User: The target is a GST N-terminal domain-containing protein from Streptomycetaceae, possibly just one domain of it. Its sequence is: MYPSKIVTAAVLAAATAATLATAGTATAAAARTGNQPVEVVRPGQVVDTGHGVDLQLNRTDRCLGTPVAWSCKSVVDGNQPPGTVSVQTQGDATGTVYSPLYIGSGKAARMTVTEDGVTYDVQVVTLPGSPGYATGWAWGAPQSDLNDIPQVTVFDRSGAVLAQS

The starting design is a 64-residue minibinder: RRRRSRRDRFVVFVFVERGRLVLIDEGPFSMRDALRKAREVQREGREAVIVREEDAEEFLEALR

In silico complex, binder last:
């Protein structure tokens, strides 16, 4: 069973050779190797993931998209069961963004997305307090095969797995 | 969300399968009502995208 996605793919090497040259000054738009601190944002605060894609968190919904079109998923209606993680992807010739959504009472501290043998560390994003969910984003290479399903793993601060897709 | 969203109207586009579009053009909605519609769509296992009404035609053209 595959999660629903809207993806536009084009053949462009992710300029991966160029990203090696910037390892010392990596920007927020590029996925970094290793753990990143959880980012805590205010409800409605726009998180710029890069490439024109924004992420916003509310008490009831998480939205991913552009200034003109976005996809929102409820974190309170039970459609995604507690204790689970899903992933939304969007992509074009400049890259693919992966945005996991963990719903549950655990304190997510790290998330990884694995696709085609490549593992990306997610910039985890959540709300203050106990919102009952955490999300995030990671940019990867442009996808040439839209049928692959990324695998997501969510860890707490001790490294225990909270959820896996 | 825009600060003046009370006057903004939104359309909800529904996708049935990955890479396919089945348009259920319902609306216009307030943002709150668009979110409610999106939840209903997602409960049925479909993906919903919210677009400002004024951008809807441009969005559709970009999908072709």
């Amino acid at each position: 069973m595959y999660p629903s996605k809207i993806v536009t793919a084009a053949v462009l090497a992710a300029a991966t050779a160029a990203t090696l040259a910037t390892a010392g000054t990596a920007t927020a738009a590029a996925a970094r190797t290793g753990n990143q601190p959880v980012e805590v944002v205010r409800p409605g605060q726009v998180v710029d993931t890069g490439h024109g894609v924004d992420l916003q968190l509310n008490r009831t919904d998480r939205c991913l998209g552009t200034p003109v079109a976005w996809s929102c998923k409820s974190v309170v209606d039970g459609n995604q069961p507690p204790g689970t993680v899903s992933v939304q992807t969007q992509g074009d010739a400049t890259g693919t963004v992966y945005s996991p959504l963990y719903i549950g009472s655990g304190k997510a501290a790290r998330m990884t997305v694995t696709e085609d043998g490549v593992t990306y560390d997610v910039q985890v994003v959540t709300l203050p307090g106990s919102p009952g969910y955490a999300t995030g984003w990671a940019w990867g290479a442009p996808q040439s095969d839209l049928n692959d399903i990324p695998q997501v793993t969510v860890f707490d601060r001790s490294g225990a797995v909270l959820a896996q897709s | 969300r825009r600060r003046r969203s009370r006057r903004d109207r939104f359309v909800v586009f529904v996708f049935v399968e990955r890479g396919r579009l089945v348009l259920i053009d319902e609306g216009p909605f307030s943002m709150r009502d668009a979110l409610r519609k999106a939840r209903e769509v997602q409960r049925e296992g479909r993906e919903a995208v919210i677009v400002r009404e004024e951008d809807a035609e441009e969005f559709l053209e970009a999908l072709r």

Where does it sit?

Expert: It lies against target strands and loops, around the stretch from A69 to S74 and nearby D61, D77 and N79. All structures and binding outcomes here are computed predictions, not measurements. Each round compares one substitution with the parent sequence, the best design so far.

User: What does R to V at position 4 do?

Expert: Binder R4, in a loop, has no stable target contact. The substitution is predicted to be advantageous and is kept. The binder shifts, but valine makes no steady contact either, so contacts don't explain the gain.

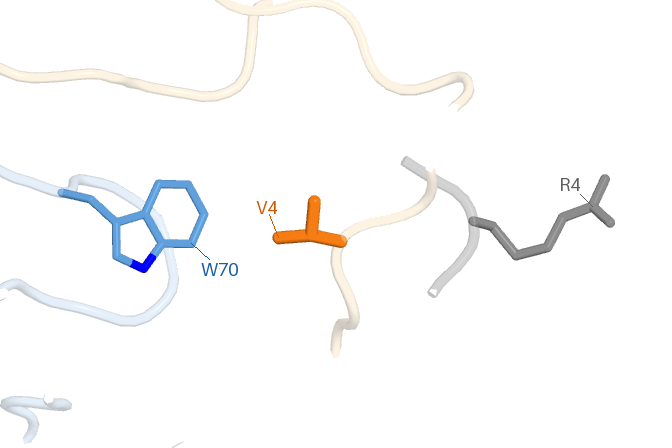
R to V at position 4 near target W70, with the old binder overlaid on the new pose, the old side chain gray, the new one orange and target residues blue. Only one of the repeated predictions is pictured each time, with dashes for its possible hydrogen bonds; the text follows the consensus of the predictions, so the two can differ.

User: And V to L at position 11?

Expert: V11, in the binder's first strand, rests against target Y2. Leucine is predicted to be damaging, so valine stays. No reliable pose emerges, perhaps because the longer side chain fits this strand poorly.

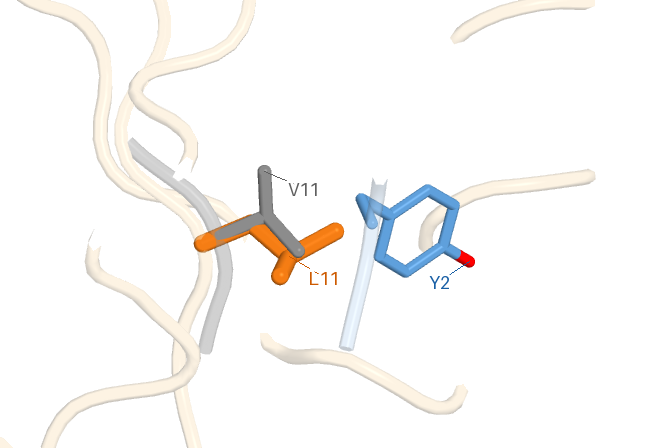
V to L at position 11, with target Y2.

User: What about F to L at position 59?

Expert: F59, in the binder's second helix, sits against target A69. This change is predicted to be deleterious and is dropped. The binder cannot be placed confidently, suggesting that leucine is a poor stand-in for the broad ring.

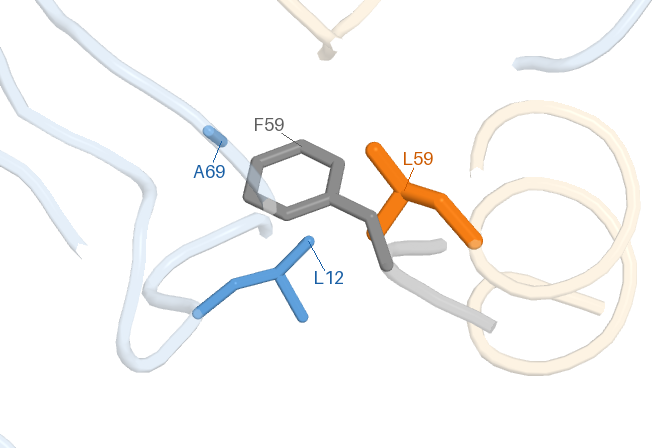
F to L at position 59, with target L12 and A69.

User: How does Q to D at position 42 fare?

Expert: Q42, in the binder's first helix, hydrogen-bonds to the backbone of target C72 and, through its own backbone, to target N79. Aspartate is predicted to be beneficial and joins the parent sequence. It forms a salt bridge with target K73 and a hydrogen bond to N79. The charge pairing probably outweighs repulsion from the target's nearby D77.

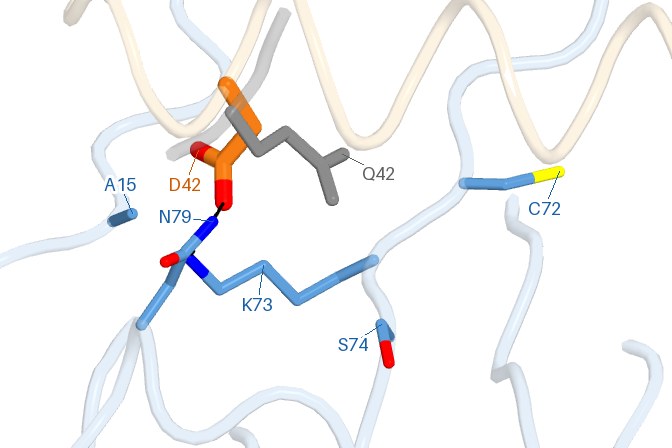
Q to D at position 42, with target C72, K73 and N79.

User: And R to M at position 1?

Expert: In the current parent sequence, loop residue R1 has no lasting target contact. Methionine is predicted to be advantageous and carries forward. It lies against target W70, whose ring plausibly suits a flexible nonpolar chain. As the pose shifts, binder R39 and R43 gain hydrogen bonds to target N79, and binder E47 to target S71, while R43 loses its salt bridge to target D77.

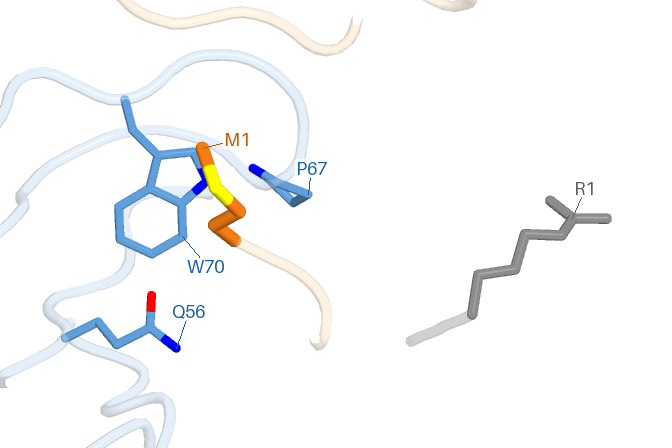
R to M at position 1, with target Q56, P67 and W70 and the old binder overlaid on the new pose.

User: What follows from R to M at position 43?

Expert: R43, in the binder's first helix, hydrogen-bonds to target N79. Replacing it is predicted to be damaging, so arginine remains. Methionine touches N79 without that bond, and binder R39 loses its backbone bond there too. This polar loop seems to prefer a polar partner.

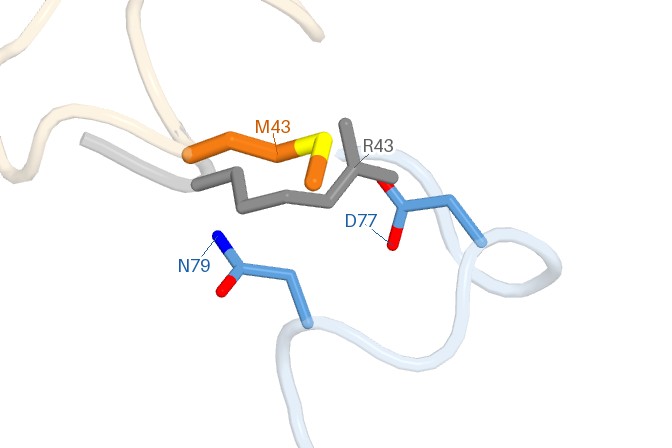
R to M at position 43, with target D77 and N79.

User: And F to S at position 59?

Expert: Binder F59 now touches target L12 and A69. Serine is predicted to be deleterious and is set aside. It holds no steady contact and the binder moves, probably because a small polar group cannot cover this nonpolar patch.

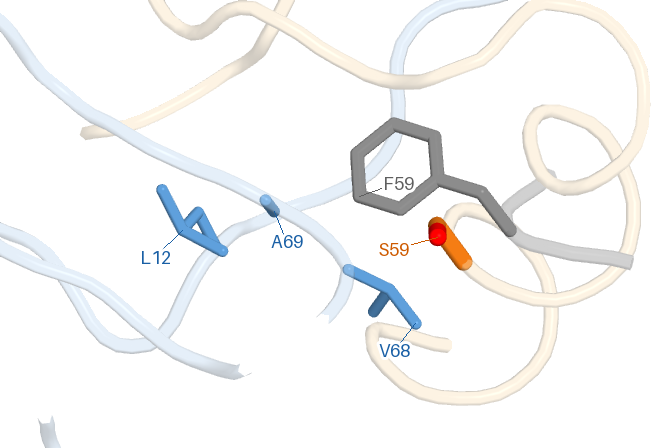
F to S at position 59, with target L12, V68 and A69.

User: What about F to Y at position 59?

Expert: Starting from the same contacts with target L12 and A69, the change is predicted to be neutral, and phenylalanine stays. Tyrosine still meets A69. Alongside leucine and serine, this suggests that the aromatic ring is what matters.

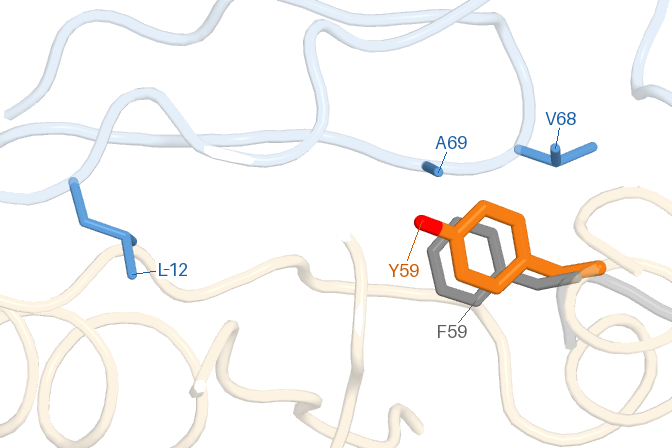
F to Y at position 59, with target L12, V68 and A69.

User: How about L to D at position 35?

Expert: L35, in the binder's first helix, nestles against target D61 and C72. Aspartate is predicted to be severely damaging and is discarded. No dependable pose results. It likely removes nonpolar packing while putting a negative charge beside the acidic D61.

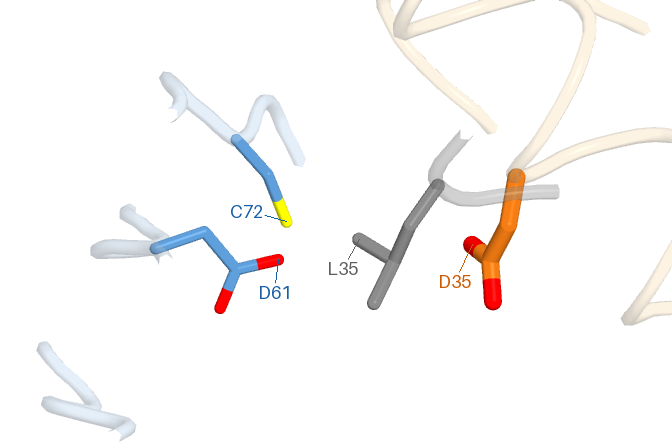
L to D at position 35, with target D61 and C72.

User: And D to Y at position 42?

Expert: Binder D42 pairs with target K73 and hydrogen-bonds to N79. Tyrosine is predicted to be deleterious, leaving the parent sequence unchanged. In a shifted pose it leans on target C72 and K73, which apparently cannot make up for the lost polar bonds.

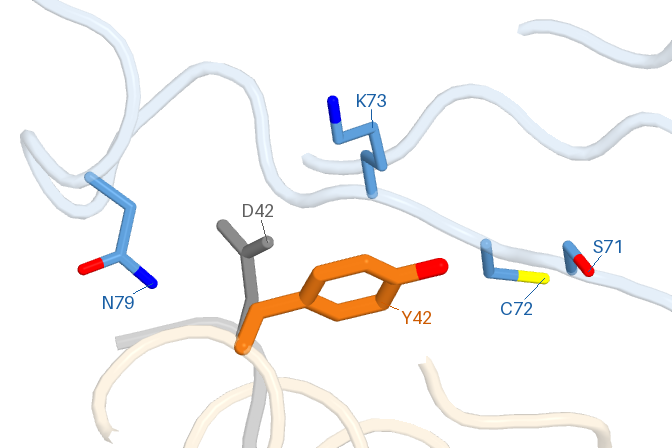
D to Y at position 42, with target C72, K73 and N79.

User: What does L to K at position 63 do?

Expert: L63, in the binder's second helix, touches target A9 and L12. Lysine is predicted to be tolerated, though it is not adopted. It makes no steady contact, and the shifted binder's F59 also leaves L12, so that packing appears dispensable.

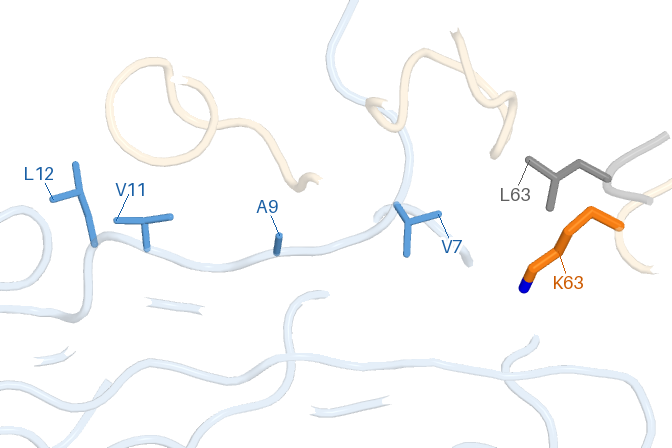
L to K at position 63, with target A9 and L12.

User: And L to R at position 63?

Expert: This replaces the same leucine against target A9 and L12. It is predicted to be neutral, and leucine stays. Arginine also finds no lasting partner, again suggesting that this position contributes little.

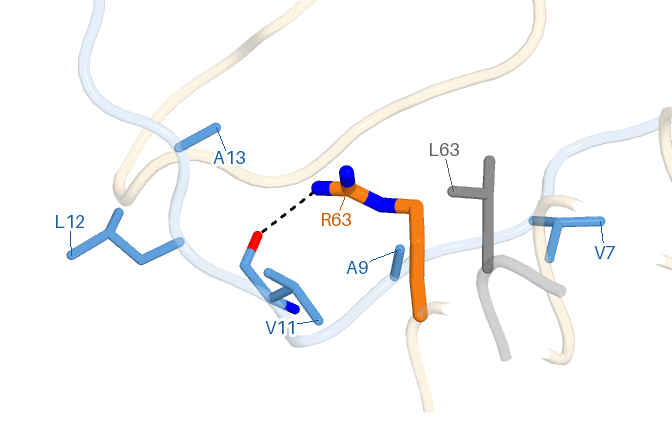
L to R at position 63, with target A9, L12 and A13.

User: What about M to Y at position 31?

Expert: M31, in the binder's first helix, has no consistent target contact. Tyrosine is predicted to be beneficial and enters the parent sequence. It both packs against target W70 and hydrogen-bonds to it, a likely source of the gain. The pose adjusts, bringing binder M1 onto target D54 and L55, while binder R39 and R43 lose their bonds to target N79.

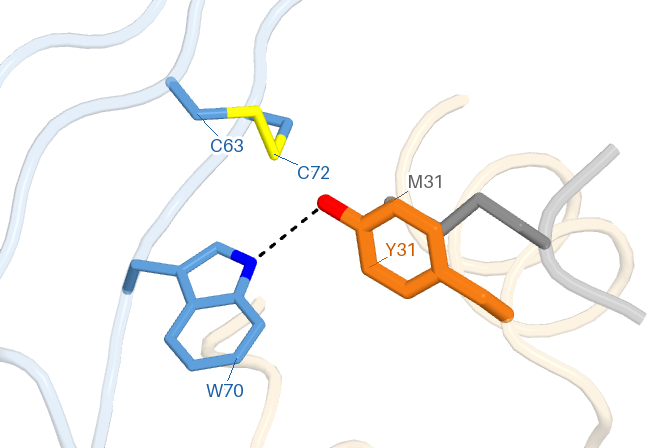
M to Y at position 31, with target C63, W70 and C72.

User: And R to L at position 46?

Expert: Binder R46 sits in a loop without steady target contact. Leucine is predicted to be tolerated but is not carried forward. It makes no contact either, which probably explains the indifference.

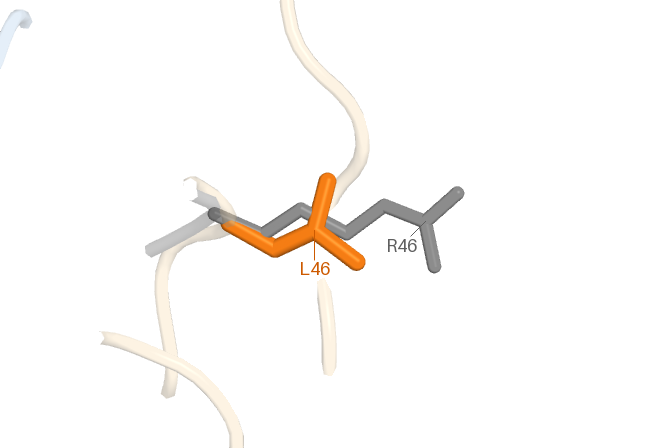
R to L at position 46, with no target residue close enough to draw.

User: How does V to D at position 16 fare?

Expert: V16, in the binder's first strand, has no regular partner on the target. Aspartate is predicted to be advantageous and is retained. It has no partner either, although the pose shifts and binder E47 settles against target S71. Any effect seems indirect, and its cause is unclear.

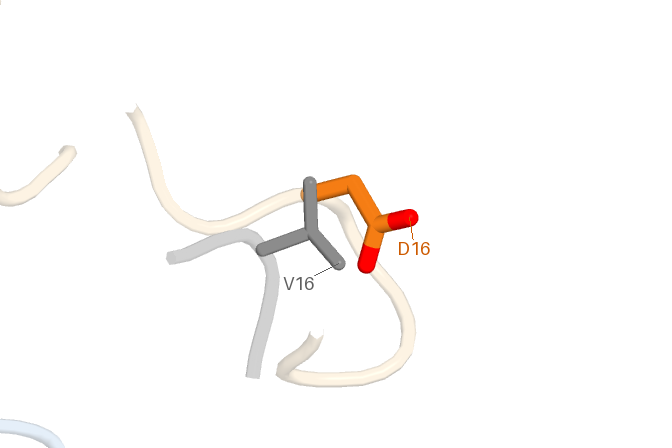
V to D at position 16, with no target residue near enough to show.

User: What about Y to F at position 31?

Expert: Binder Y31 packs against and hydrogen-bonds to target W70. Phenylalanine is predicted to be damaging, so tyrosine stays. The new ring only grazes target C72, and the shifted binder's M1 loses packing with target D54, C63 and L64. The hydroxyl therefore seems to hold the ring at W70.

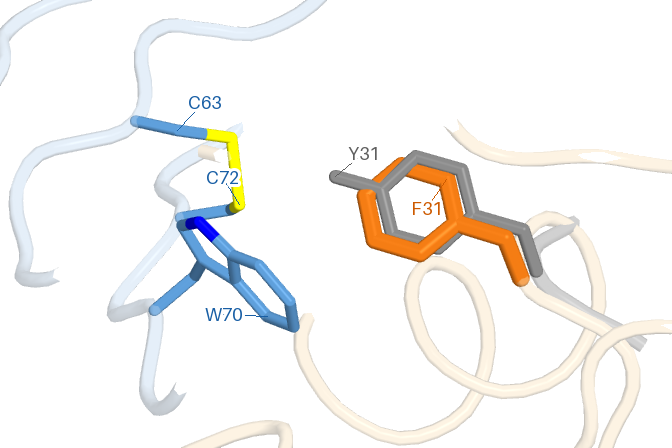
Y to F at position 31, with target C63, W70 and C72.

User: And D to R at position 42?

Expert: Binder D42 bridges to target K73 and bonds to N79 through both backbone and side chain. Arginine is predicted to be strongly deleterious and is rejected. The complex has no confident arrangement, plausibly because a long positive side chain now faces the positive K73.

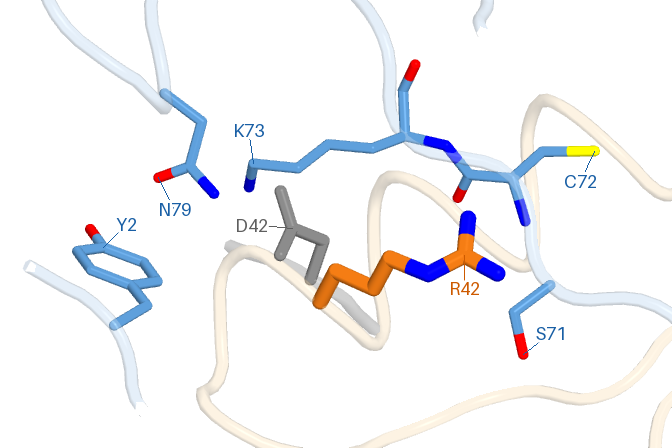
D to R at position 42, with target C72, K73 and N79 and the variant overlaid on the earlier pose.

User: What about D to N at position 42?

Expert: The aspartate has those same links to target K73 and N79. Asparagine is predicted to be highly damaging and is not kept. The binder moves, and its N42 merely brushes target C72. Since the two side chains are similar in size, the negative charge appears decisive.

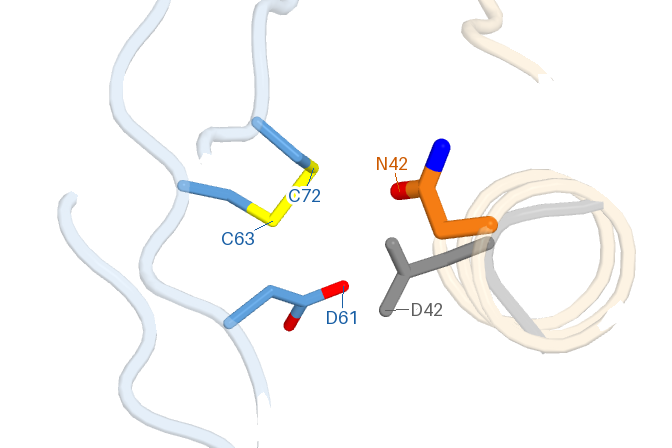
D to N at position 42, with target D61, C63 and C72 and the old binder overlaid on the new pose.

User: Which design is best overall?

Expert: It carries M1, V4, D16, Y31 and D42, and is predicted to bind far better than the start, with a confidently modelled interface. Its sequence is: MRRVSRRDRFVVFVFDERGRLVLIDEGPFSYRDALRKAREVDREGREAVIVREEDAEEFLEALR

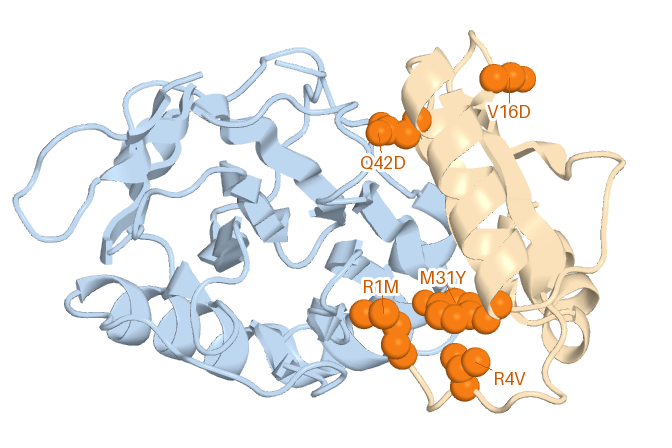
The whole final complex, with the target pale blue, the binder pale orange and side chains that differ from the start as orange spheres.

User: What does this target want from a binder?

Expert: The predictions favor surrounding target W70 with binder M1, F10, Y31 and I50, with tyrosine supplying a hydrogen bond. Binder I50 also pairs backbone to backbone with W70, while binder V49, V51 and an aromatic ring at position 59 cover target A69. Along the binder's first helix, they favor nonpolar leucine at 35, negative aspartate at 42 facing target K73, and arginines at 39 and 43 facing target D61 and D77. Binder positions 10, 39 and 49 to 51 are never varied, so their roles rest on modelled contacts alone.

Binder V4 and D16 are favored for unclear reasons, and positions 46 and 63 accept the changes tried. The predictions argue against leucine at 11, phenylalanine at 31, aspartate at 35, methionine at 43, and losing either the ring at 59 or the negative charge at 42.